The target is the excreted virulence factor EspC (type VII ESX diderm) from Actinomycetes.

Target sequence: MKELTVITDSLRDEAHKWLTLSDRVAAIKTATEQLTLDASAFFVGDCTTAVHAKAYRDFHSFMVTIFTGAVTEFEQVGGALRHIADEYDRADEVISLDLNKIYSA

Starting nanobody, numbered sequentially along the chain: QVQLVESGGGLVQVGGSLRLSCVVSGSDFSLSLVGWYRQAPGKRREMVADITASGATYYAGSVKGRFTISRDNAKKTSYLQMNNVKPEDTGVYYCRLFDLGDYWGQGTQVTVSS

Structure prediction before any mutation:
Amino acid sequence: MKELTVITDSLRDEAHKWLTLSDRVAAIKTATEQLTLDASAFFVGDCTTAVHAKAYRDFHSFMVTIFTGAVTEFEQVGGALRHIADEYDRADEVISLDLNKIYSA
Amino acid sequence: QVQLVESGGGLVQVGGSLRLSCVVSGSDFSLSLVGWYRQAPGKRREMVADITASGATYYAGSVKGRFTISRDNAKKTSYLQMNNVKPEDTGVYYCRLFDLGDYWGQGTQVTVSS
């Protein structure tokens, strides 16, 4: 009972870390979505400017996709840890009641 | 430096209502998760409710349906609305801020009387 409570408290603390990380990655995603580079950032030579601009746009789109996925996955990890902690609390309560019935009969 | 100040505690009758506030300074409150915890005499501190930066809420089973957590990012403040309070709600209530660091307030006493 004491050990199980410490485990569920630890799981809830870990869940909070994942949820906080999800929210911070969401802020990074939003900031990334607003970062556009104009063509002048790629003036290295006239024949490669369009290739560099496209490469940047493709990478930028990929990074937004990755951050979007991370936001979702981190939120899901946090939610799962809280669910596991809640299930442990429920199971501990049920086990304690069942033992009472067994020993009191 | 991060500071959390709870207020709004006091004496409340069973079945009554009380609203706690937690004002945060020295952090990026808008990206932080705020938790409310309580500790009754002789018991372990337990989670009561939390609210994410995006406003998603989570409640302990013992307070679900009676307590409501909220936040006002412009005022850097979280609120815990306690309705239909019970004697077991008596204790010191703490706010906790998660922003990659882990910070606690000093606590505010809530006492539920009959």
């Amino acid at each position: 009972m004491k050990e199980l409570t410490v485990i569920t408290d630890s799981l809830r603390d870990e869940a909070h870390k994942w949820l906080t990380l999800s929210d911070r990655v969401a802020a990074i995603k939003t900031a990334t979505e607003q970062l556009t580079l104009d063509a002048s950032a790629f003036f290295v030579g006239d024949c490669t400017t369009a290739v560099h601009a496209k490469a940047y746009r493709d990478f930028h789109s990929f990074m937004v996709t990755i951050f979007t996925g991370a936001v979702t996955e981190f939120e899901q990890v946090g939610g799962a840890l809280r669910h596991i902690a809640d299930e442990y609390d429920r199971a501990d309560e049920v086990i304690s009641l069942d033992l009472n019935k067994i020993y009191s009969a | 430096q991060v500071q959390l100040v709870e207020s709004g505690g006091g004496l409340v009758q069973v079945g009554g209502s009380l609203r706690l506030s937690c004002v945060v300074s020295g952090s990026d409150f808008s990206l932080s998760l705020v938790g409310w915890y309580r500790q009754a005499p002789g018991k372990r501190r337990e989670m009561v409710a939390d609210i994410t930066a995006s406003g998603a809420t989570y409640y302990a089973g013992s307070v679900k349906g009676r307590f409501t957590i909220s936040r006002d990012n412009a005022k850097k403040t979280s609120y815990l609305q306690m309705n239909n309070v019970k004697p077991e709600d008596t204790g010191v209530y703490y706010c906790r801020l998660f922003d990659l660091g882990d910070y606690w307030g000093q606590g505010t006493q809530v006492t539920v009387s009959s």

Every structure and binding effect here is a computed prediction, and nothing has been measured.

What does L31H+T52A+Y58V do to the starting nanobody? Leu31 in CDR1 packs against target Arg24 and Ala27. In CDR2, Thr52 grazes target Leu19 and Asp23, while Tyr58 rests on target Arg82 and hydrogen-bonds to Asp86. The combination is predicted to weaken binding, and no reliable pose emerges. Valine cannot reproduce the tyrosine's hydrogen bond, but any of the mutations could be responsible.

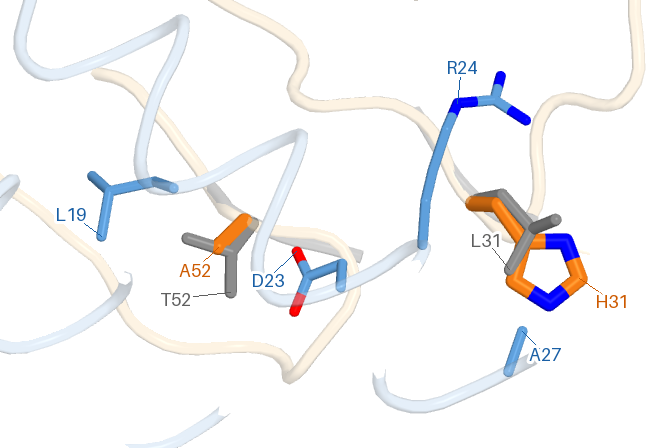
L31H and T52A overlaid on the parent's pose near target Leu19, Asp23, Arg24 and Ala27, with old side chains gray, new ones orange and target residues blue. Each close-up shows one of several predicted models, with close polar atoms joined by dashes; the description keeps to bonds found in a majority of the models.

How does L31V+L33A+D50N fare? Besides Leu31, this step changes Leu33 in CDR1, which lies against target His16 and Leu19, and Asp50 in CDR2, which hydrogen-bonds to target His16 and forms a salt bridge with Arg82. The step is predicted to weaken binding, again without a dependable pose. Shorter hydrophobic side chains and a missing negative charge are both plausible costs.

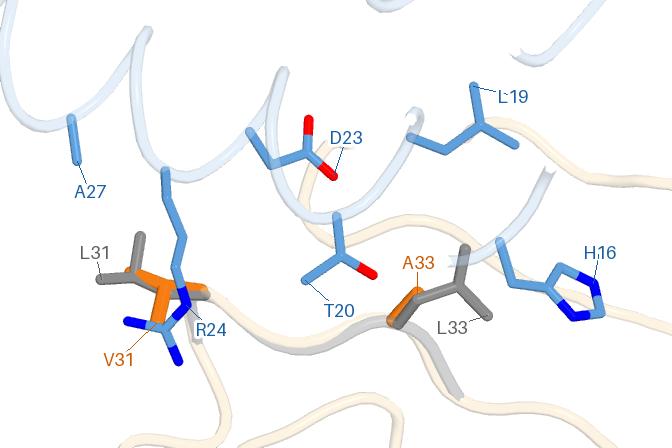
L31V and L33A overlaid on the parent's pose near target His16, Leu19, Arg24 and Ala27.

What about S54N+D102F, at positions with little contact? Ser54 in CDR2 only brushes target Asp23, and Asp102 in CDR3 has no lasting partner. Together the mutations are predicted to weaken binding. The variant's placement is uncertain, and the old contacts do not explain why.

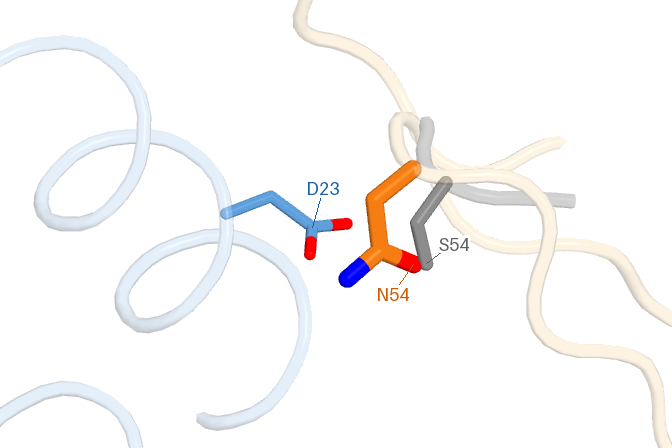
S54N beside target Asp23.

What happens with L31M+Y58R+D99R? Leu31 and Tyr58 hold the contacts already described, and Asp99 in CDR3 lies just within reach of target Thr20 and Arg24. This set is predicted to weaken binding and yields no trustworthy pose. Each new arginine would sit near a target arginine, Arg82 or Arg24, so charge repulsion is a reasonable guess.

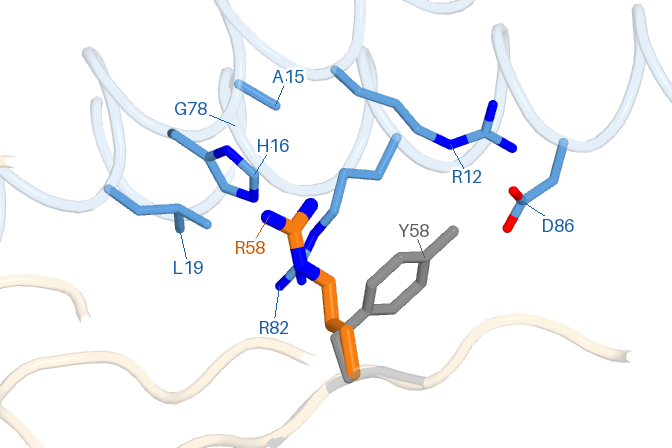
Y58R overlaid on the parent's pose near target Arg12, Arg82 and Asp86.

Where does T52R+Y58N+L100W lead? Thr52 hardly meets the target, Tyr58 engages target Arg82 and Asp86, and Leu100 in CDR3 leans on target Arg24. This step is predicted to strengthen binding greatly, and the variant becomes the parent. Arg52 lies along target Leu19 and forms salt bridges with Asp23 and Glu75, while Trp100 covers target Leu21 as well as Arg24. Asn58 still touches target Arg82 but loses the bond to Asp86. The new charge pairing and broader ring probably outweigh that loss, though their shares cannot be separated.

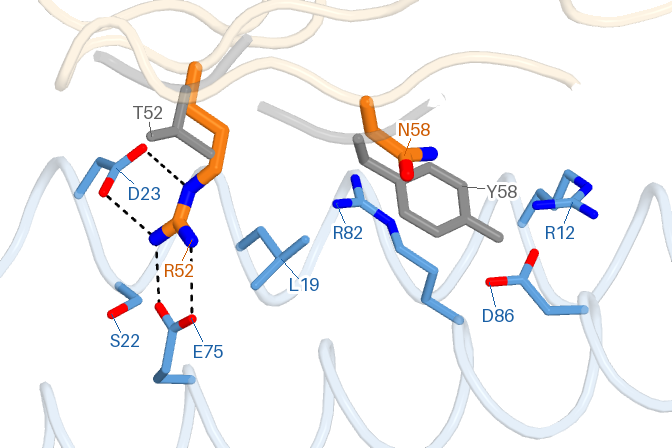
T52R and Y58N near target Leu19, Asp23, Glu75, Arg82 and Asp86.

How does this parent take L31D+D99M? Leu31 still packs on target Arg24 and Ala27, and Asp99 remains at the fringe of target Thr20 and Arg24. The pair is predicted to weaken binding. Asp31 touches target Arg24 without forming a salt bridge and lets go of Ala27, while Met99 gains nothing. The binder's Ser32 also loses a hydrogen bond to target Arg24. Burying a carboxylate without a good partner may be part of the cost.

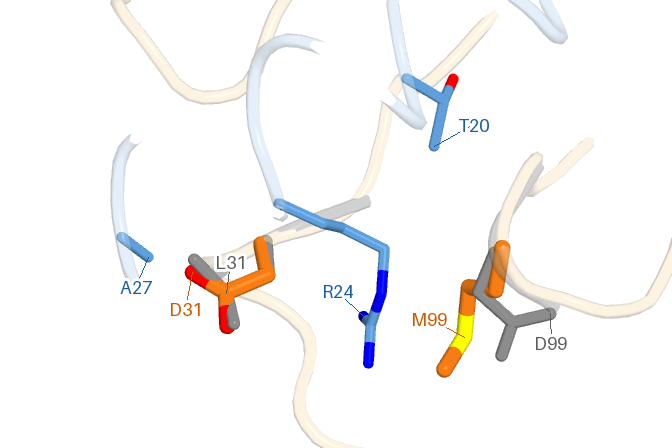
L31D and D99M near target Thr20, Arg24 and Ala27.

What follows from N58H+D102F? Asn58 rests on target Arg82, and Asp102 still has no steady contact. The step is predicted to strengthen binding, so both mutations are carried forward. His58 restores the hydrogen bond to target Asp86, Phe102 spreads across target Asp13, His16 and Lys17, and the binder's Asp99 now pairs with target Arg24. Either mutation could supply the gain. D102F also appeared in the third step, so its earlier showing may have reflected S54N or the different parent.

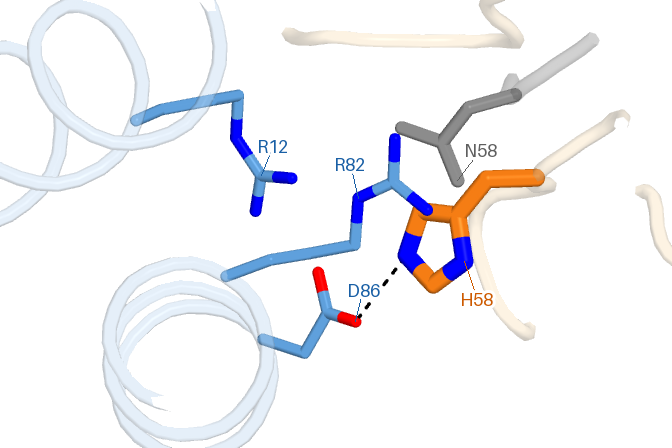
N58H near target Arg12, Arg82 and Asp86.

What comes of L33A+A53K? Leu33 now packs on target His16, and Ala53 in CDR2 sits against target Asp23, hydrogen-bonding to it through the backbone. These mutations are predicted to weaken binding sharply. Ala33 no longer reaches the target. Lys53 touches target Asp23 but makes no salt bridge, and the backbone bond disappears. Phe102 also slips off target Asp13 and His16, suggesting that the fit is disturbed beyond the mutated sites.

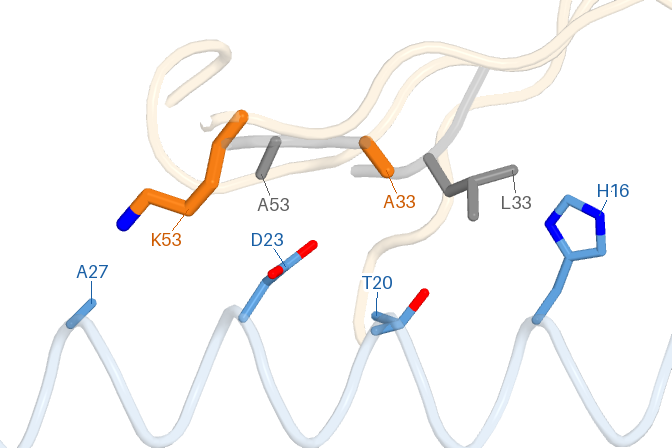
A53K and L33A near target His16, Thr20, Asp23 and Ala27.

Does moving a ring, with L33F+F102L, change the picture? Leu33 contacts target His16, and Phe102 covers target Asp13, His16 and Lys17. The exchange is predicted to weaken binding severely. Phe33 reaches target His16 and Leu19, but Leu102 finds no stable contact, and the binder's Asp50 loses its hydrogen bond to target His16. The bulkier ring may crowd that histidine, while the surface beside position 102 goes uncovered.

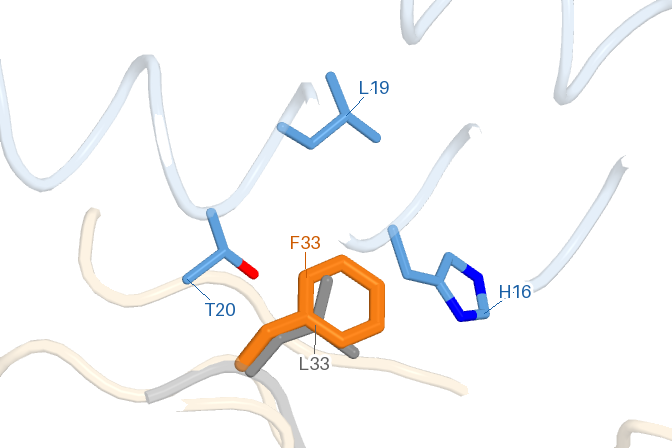
L33F near target His16, Leu19 and Thr20.

How conservative is D50N+R52K+F98H? Asp50 holds target His16 and Arg82, Arg52 bridges target Asp23 and Glu75, and Phe98 in CDR3 packs on target Lys17 and Thr20. Despite the family resemblances, the step is predicted to weaken binding greatly, leaving no credible pose. Asparagine lacks the charge for a salt bridge, and lysine may not span the acids as arginine's broad, forked tip does.

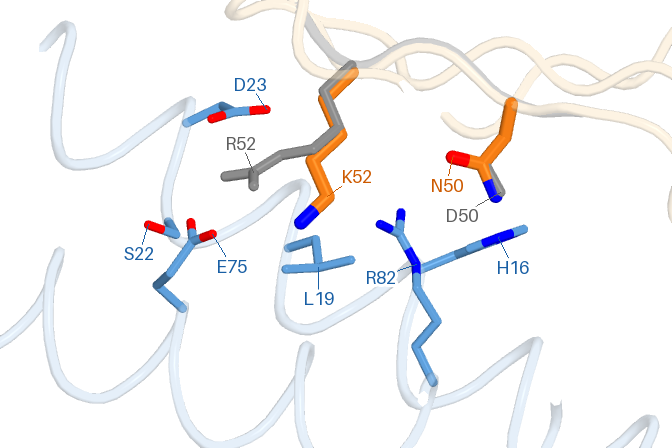
R52K and D50N overlaid on the parent's pose near target His16, Asp23, Glu75 and Arg82.

And if Asp50 stays, in R52K+S54H+F102D? Arg52 has its acidic partners, Ser54 skims target Asp23, and Phe102 lies over target Asp13, His16 and Lys17. This too is predicted to weaken binding heavily, with the pose unresolved. The shared R52K is a suspect, but it is never tested alone, and this variant also gives up the ring at 102.

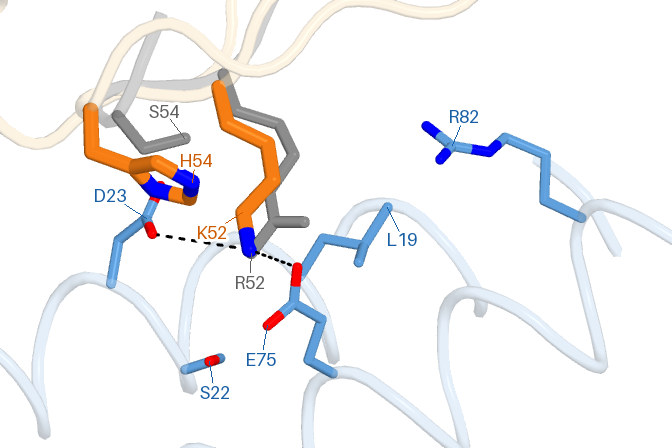
R52K and S54H near target Leu19, Asp23, Glu75 and Arg82.

What is the effect of D50G+F102M? Asp50 links target His16 and Arg82, and Phe102 contacts the stretch from target Asp13 to Lys17. The pair is predicted to weaken binding by a wide margin. Gly50 makes no lasting contact, Met102 keeps only target Lys17, and Phe98 shifts from target Lys17 and Thr20 to His16. Removing the carboxylate probably takes away an important anchor, with thinner CDR3 packing perhaps adding to the loss.

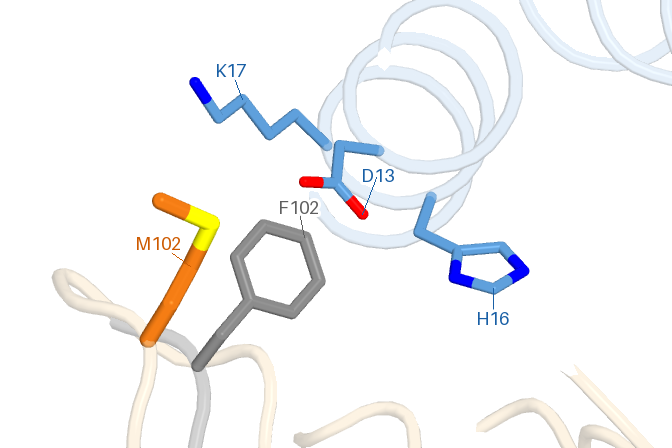
F102M near target Asp13, His16 and Lys17.

How does CDR3 respond to F98V+G101P? Phe98 packs on target Lys17 and Thr20, while Gly101 has no regular contact. This step is predicted to strengthen binding, and it supplies the next parent. Val98 settles against target His16 and Thr20, the binder's Arg96 gains a hydrogen bond to target His16, and Trp100 moves from target Arg24 toward Lys17. Pro101 stays clear of the target. The smaller valine may let the loop seat more closely, and proline may stiffen it.

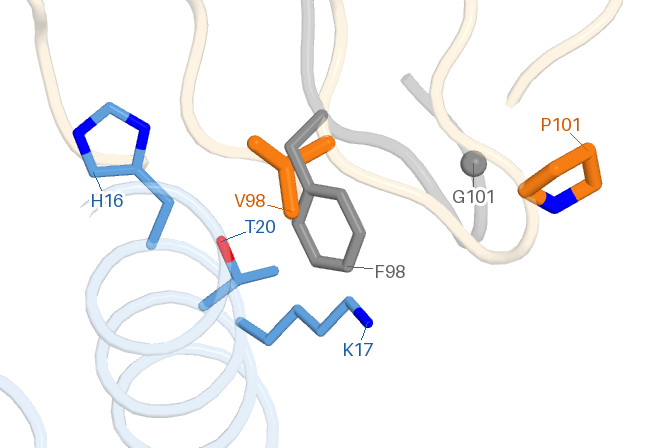
F98V and G101P near target His16, Lys17 and Thr20.

What does S54I+F102N bring? Ser54 is still at the edge of target Asp23, and Phe102 now packs on target Asp13 and Lys17. Predicted binding is essentially unchanged, and the parent is kept. Ile54 packs against target Asp23, while Asn102 hydrogen-bonds to target Asp13. These contacts may offset the lost ring, so an aromatic residue at 102 does not appear indispensable.

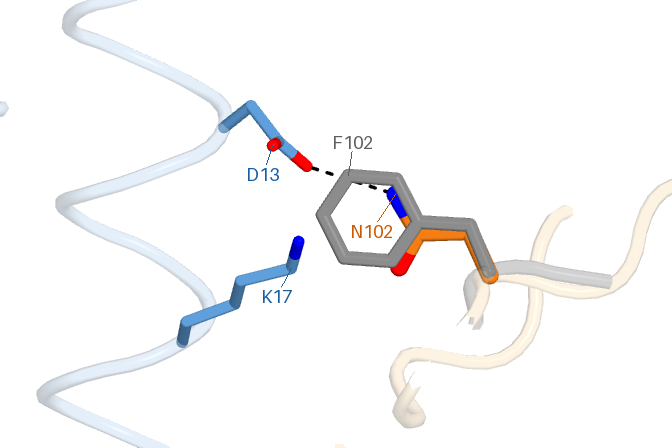
F102N near target Asp13 and Lys17.

What if earlier residues return, through H58N+V98F? His58 engages target Arg82 and Asp86, and Val98 touches target His16 and Thr20. The reversion is predicted to weaken binding dramatically. Asn58 loses the bond to target Asp86, Phe98 contacts only target His16, and Arg96 loses its hydrogen bond to that histidine. Since Pro101 remains, proline evidently cannot sustain the gains without His58, Val98 or both.

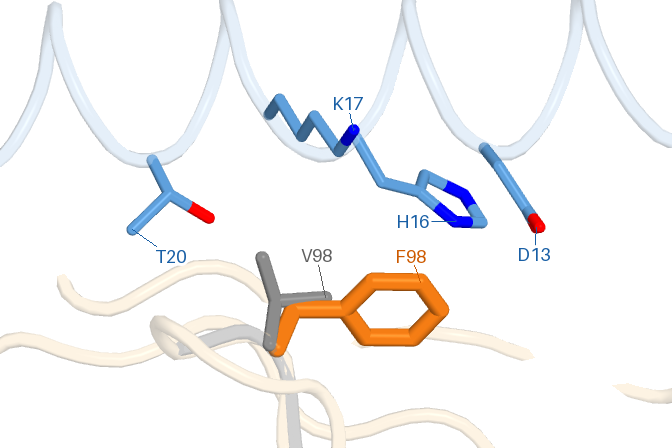
V98F near target Asp13, His16, Lys17 and Thr20.

What results from A53I+W100Q? Ala53 packs on target Asp23 and bonds to it through the backbone, while Trp100 lies across target Lys17, Thr20 and Leu21. The mutations are predicted to weaken binding, so the parent stands. Ile53 preserves alanine's contacts, but Gln100 has no steady partner, and the contacts of Phe102 and the Arg96 hydrogen bond fall away. Losing the broad indole is the likelier cause, as it seems to support the surrounding loop.

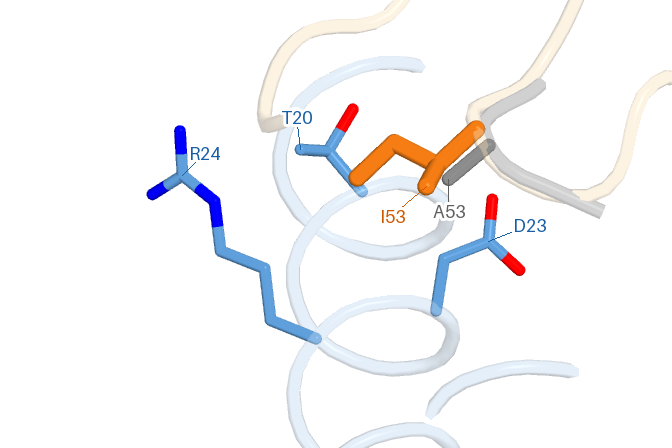
A53I near target Thr20, Asp23 and Arg24.

The best design overall is the one made in the thirteenth step, carrying T52R+Y58H+F98V+L100W+G101P+D102F relative to the start. It is predicted to bind far more strongly than the starting nanobody, with a confidently modelled interface.

Final sequence: QVQLVESGGGLVQVGGSLRLSCVVSGSDFSLSLVGWYRQAPGKRREMVADIRASGATHYAGSVKGRFTISRDNAKKTSYLQMNNVKPEDTGVYYCRLVDWPFYWGQGTQVTVSS

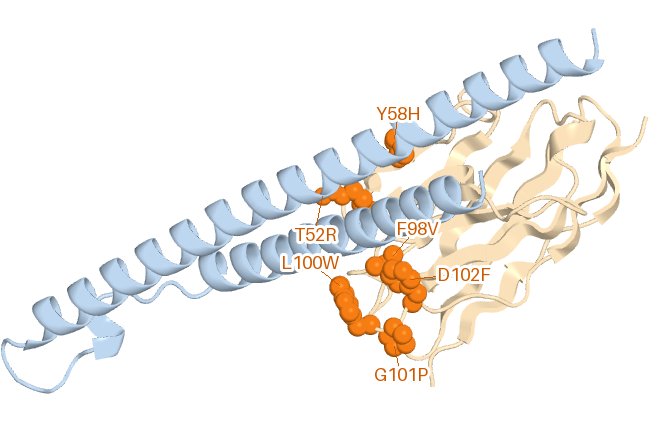
The final complex, with the target pale blue, the binder pale orange and side chains that differ from the start as orange spheres.

What, then, does this target want? On its charged helical face, the predictions favor matched polar partners from CDR2: aspartate at 50 for target His16 and Arg82, arginine at 52 for target Asp23 and Glu75, and histidine at 58, whose ring packs on target Arg82 while bonding to Asp86. A small Ala53 fits against target Asp23, and the CDR1 leucines at 31 and 33 pack on target Arg24 and His16.

In CDR3, they favor a compact valine at 98, a broad tryptophan at 100 over target Lys17, Thr20 and Leu21, and proline at 101, flanked by Arg96 and Asp99 pairing with target Asp13 and Arg24. Position 102 suits phenylalanine, or asparagine when accompanied by Ile54.

The predictions disfavor variants that remove the charge at 50, replace Arg52 with lysine, resize Leu33, strip the ring from 100 or put arginine next to the target's arginines. Because every step combines mutations, these preferences for single positions remain inferences.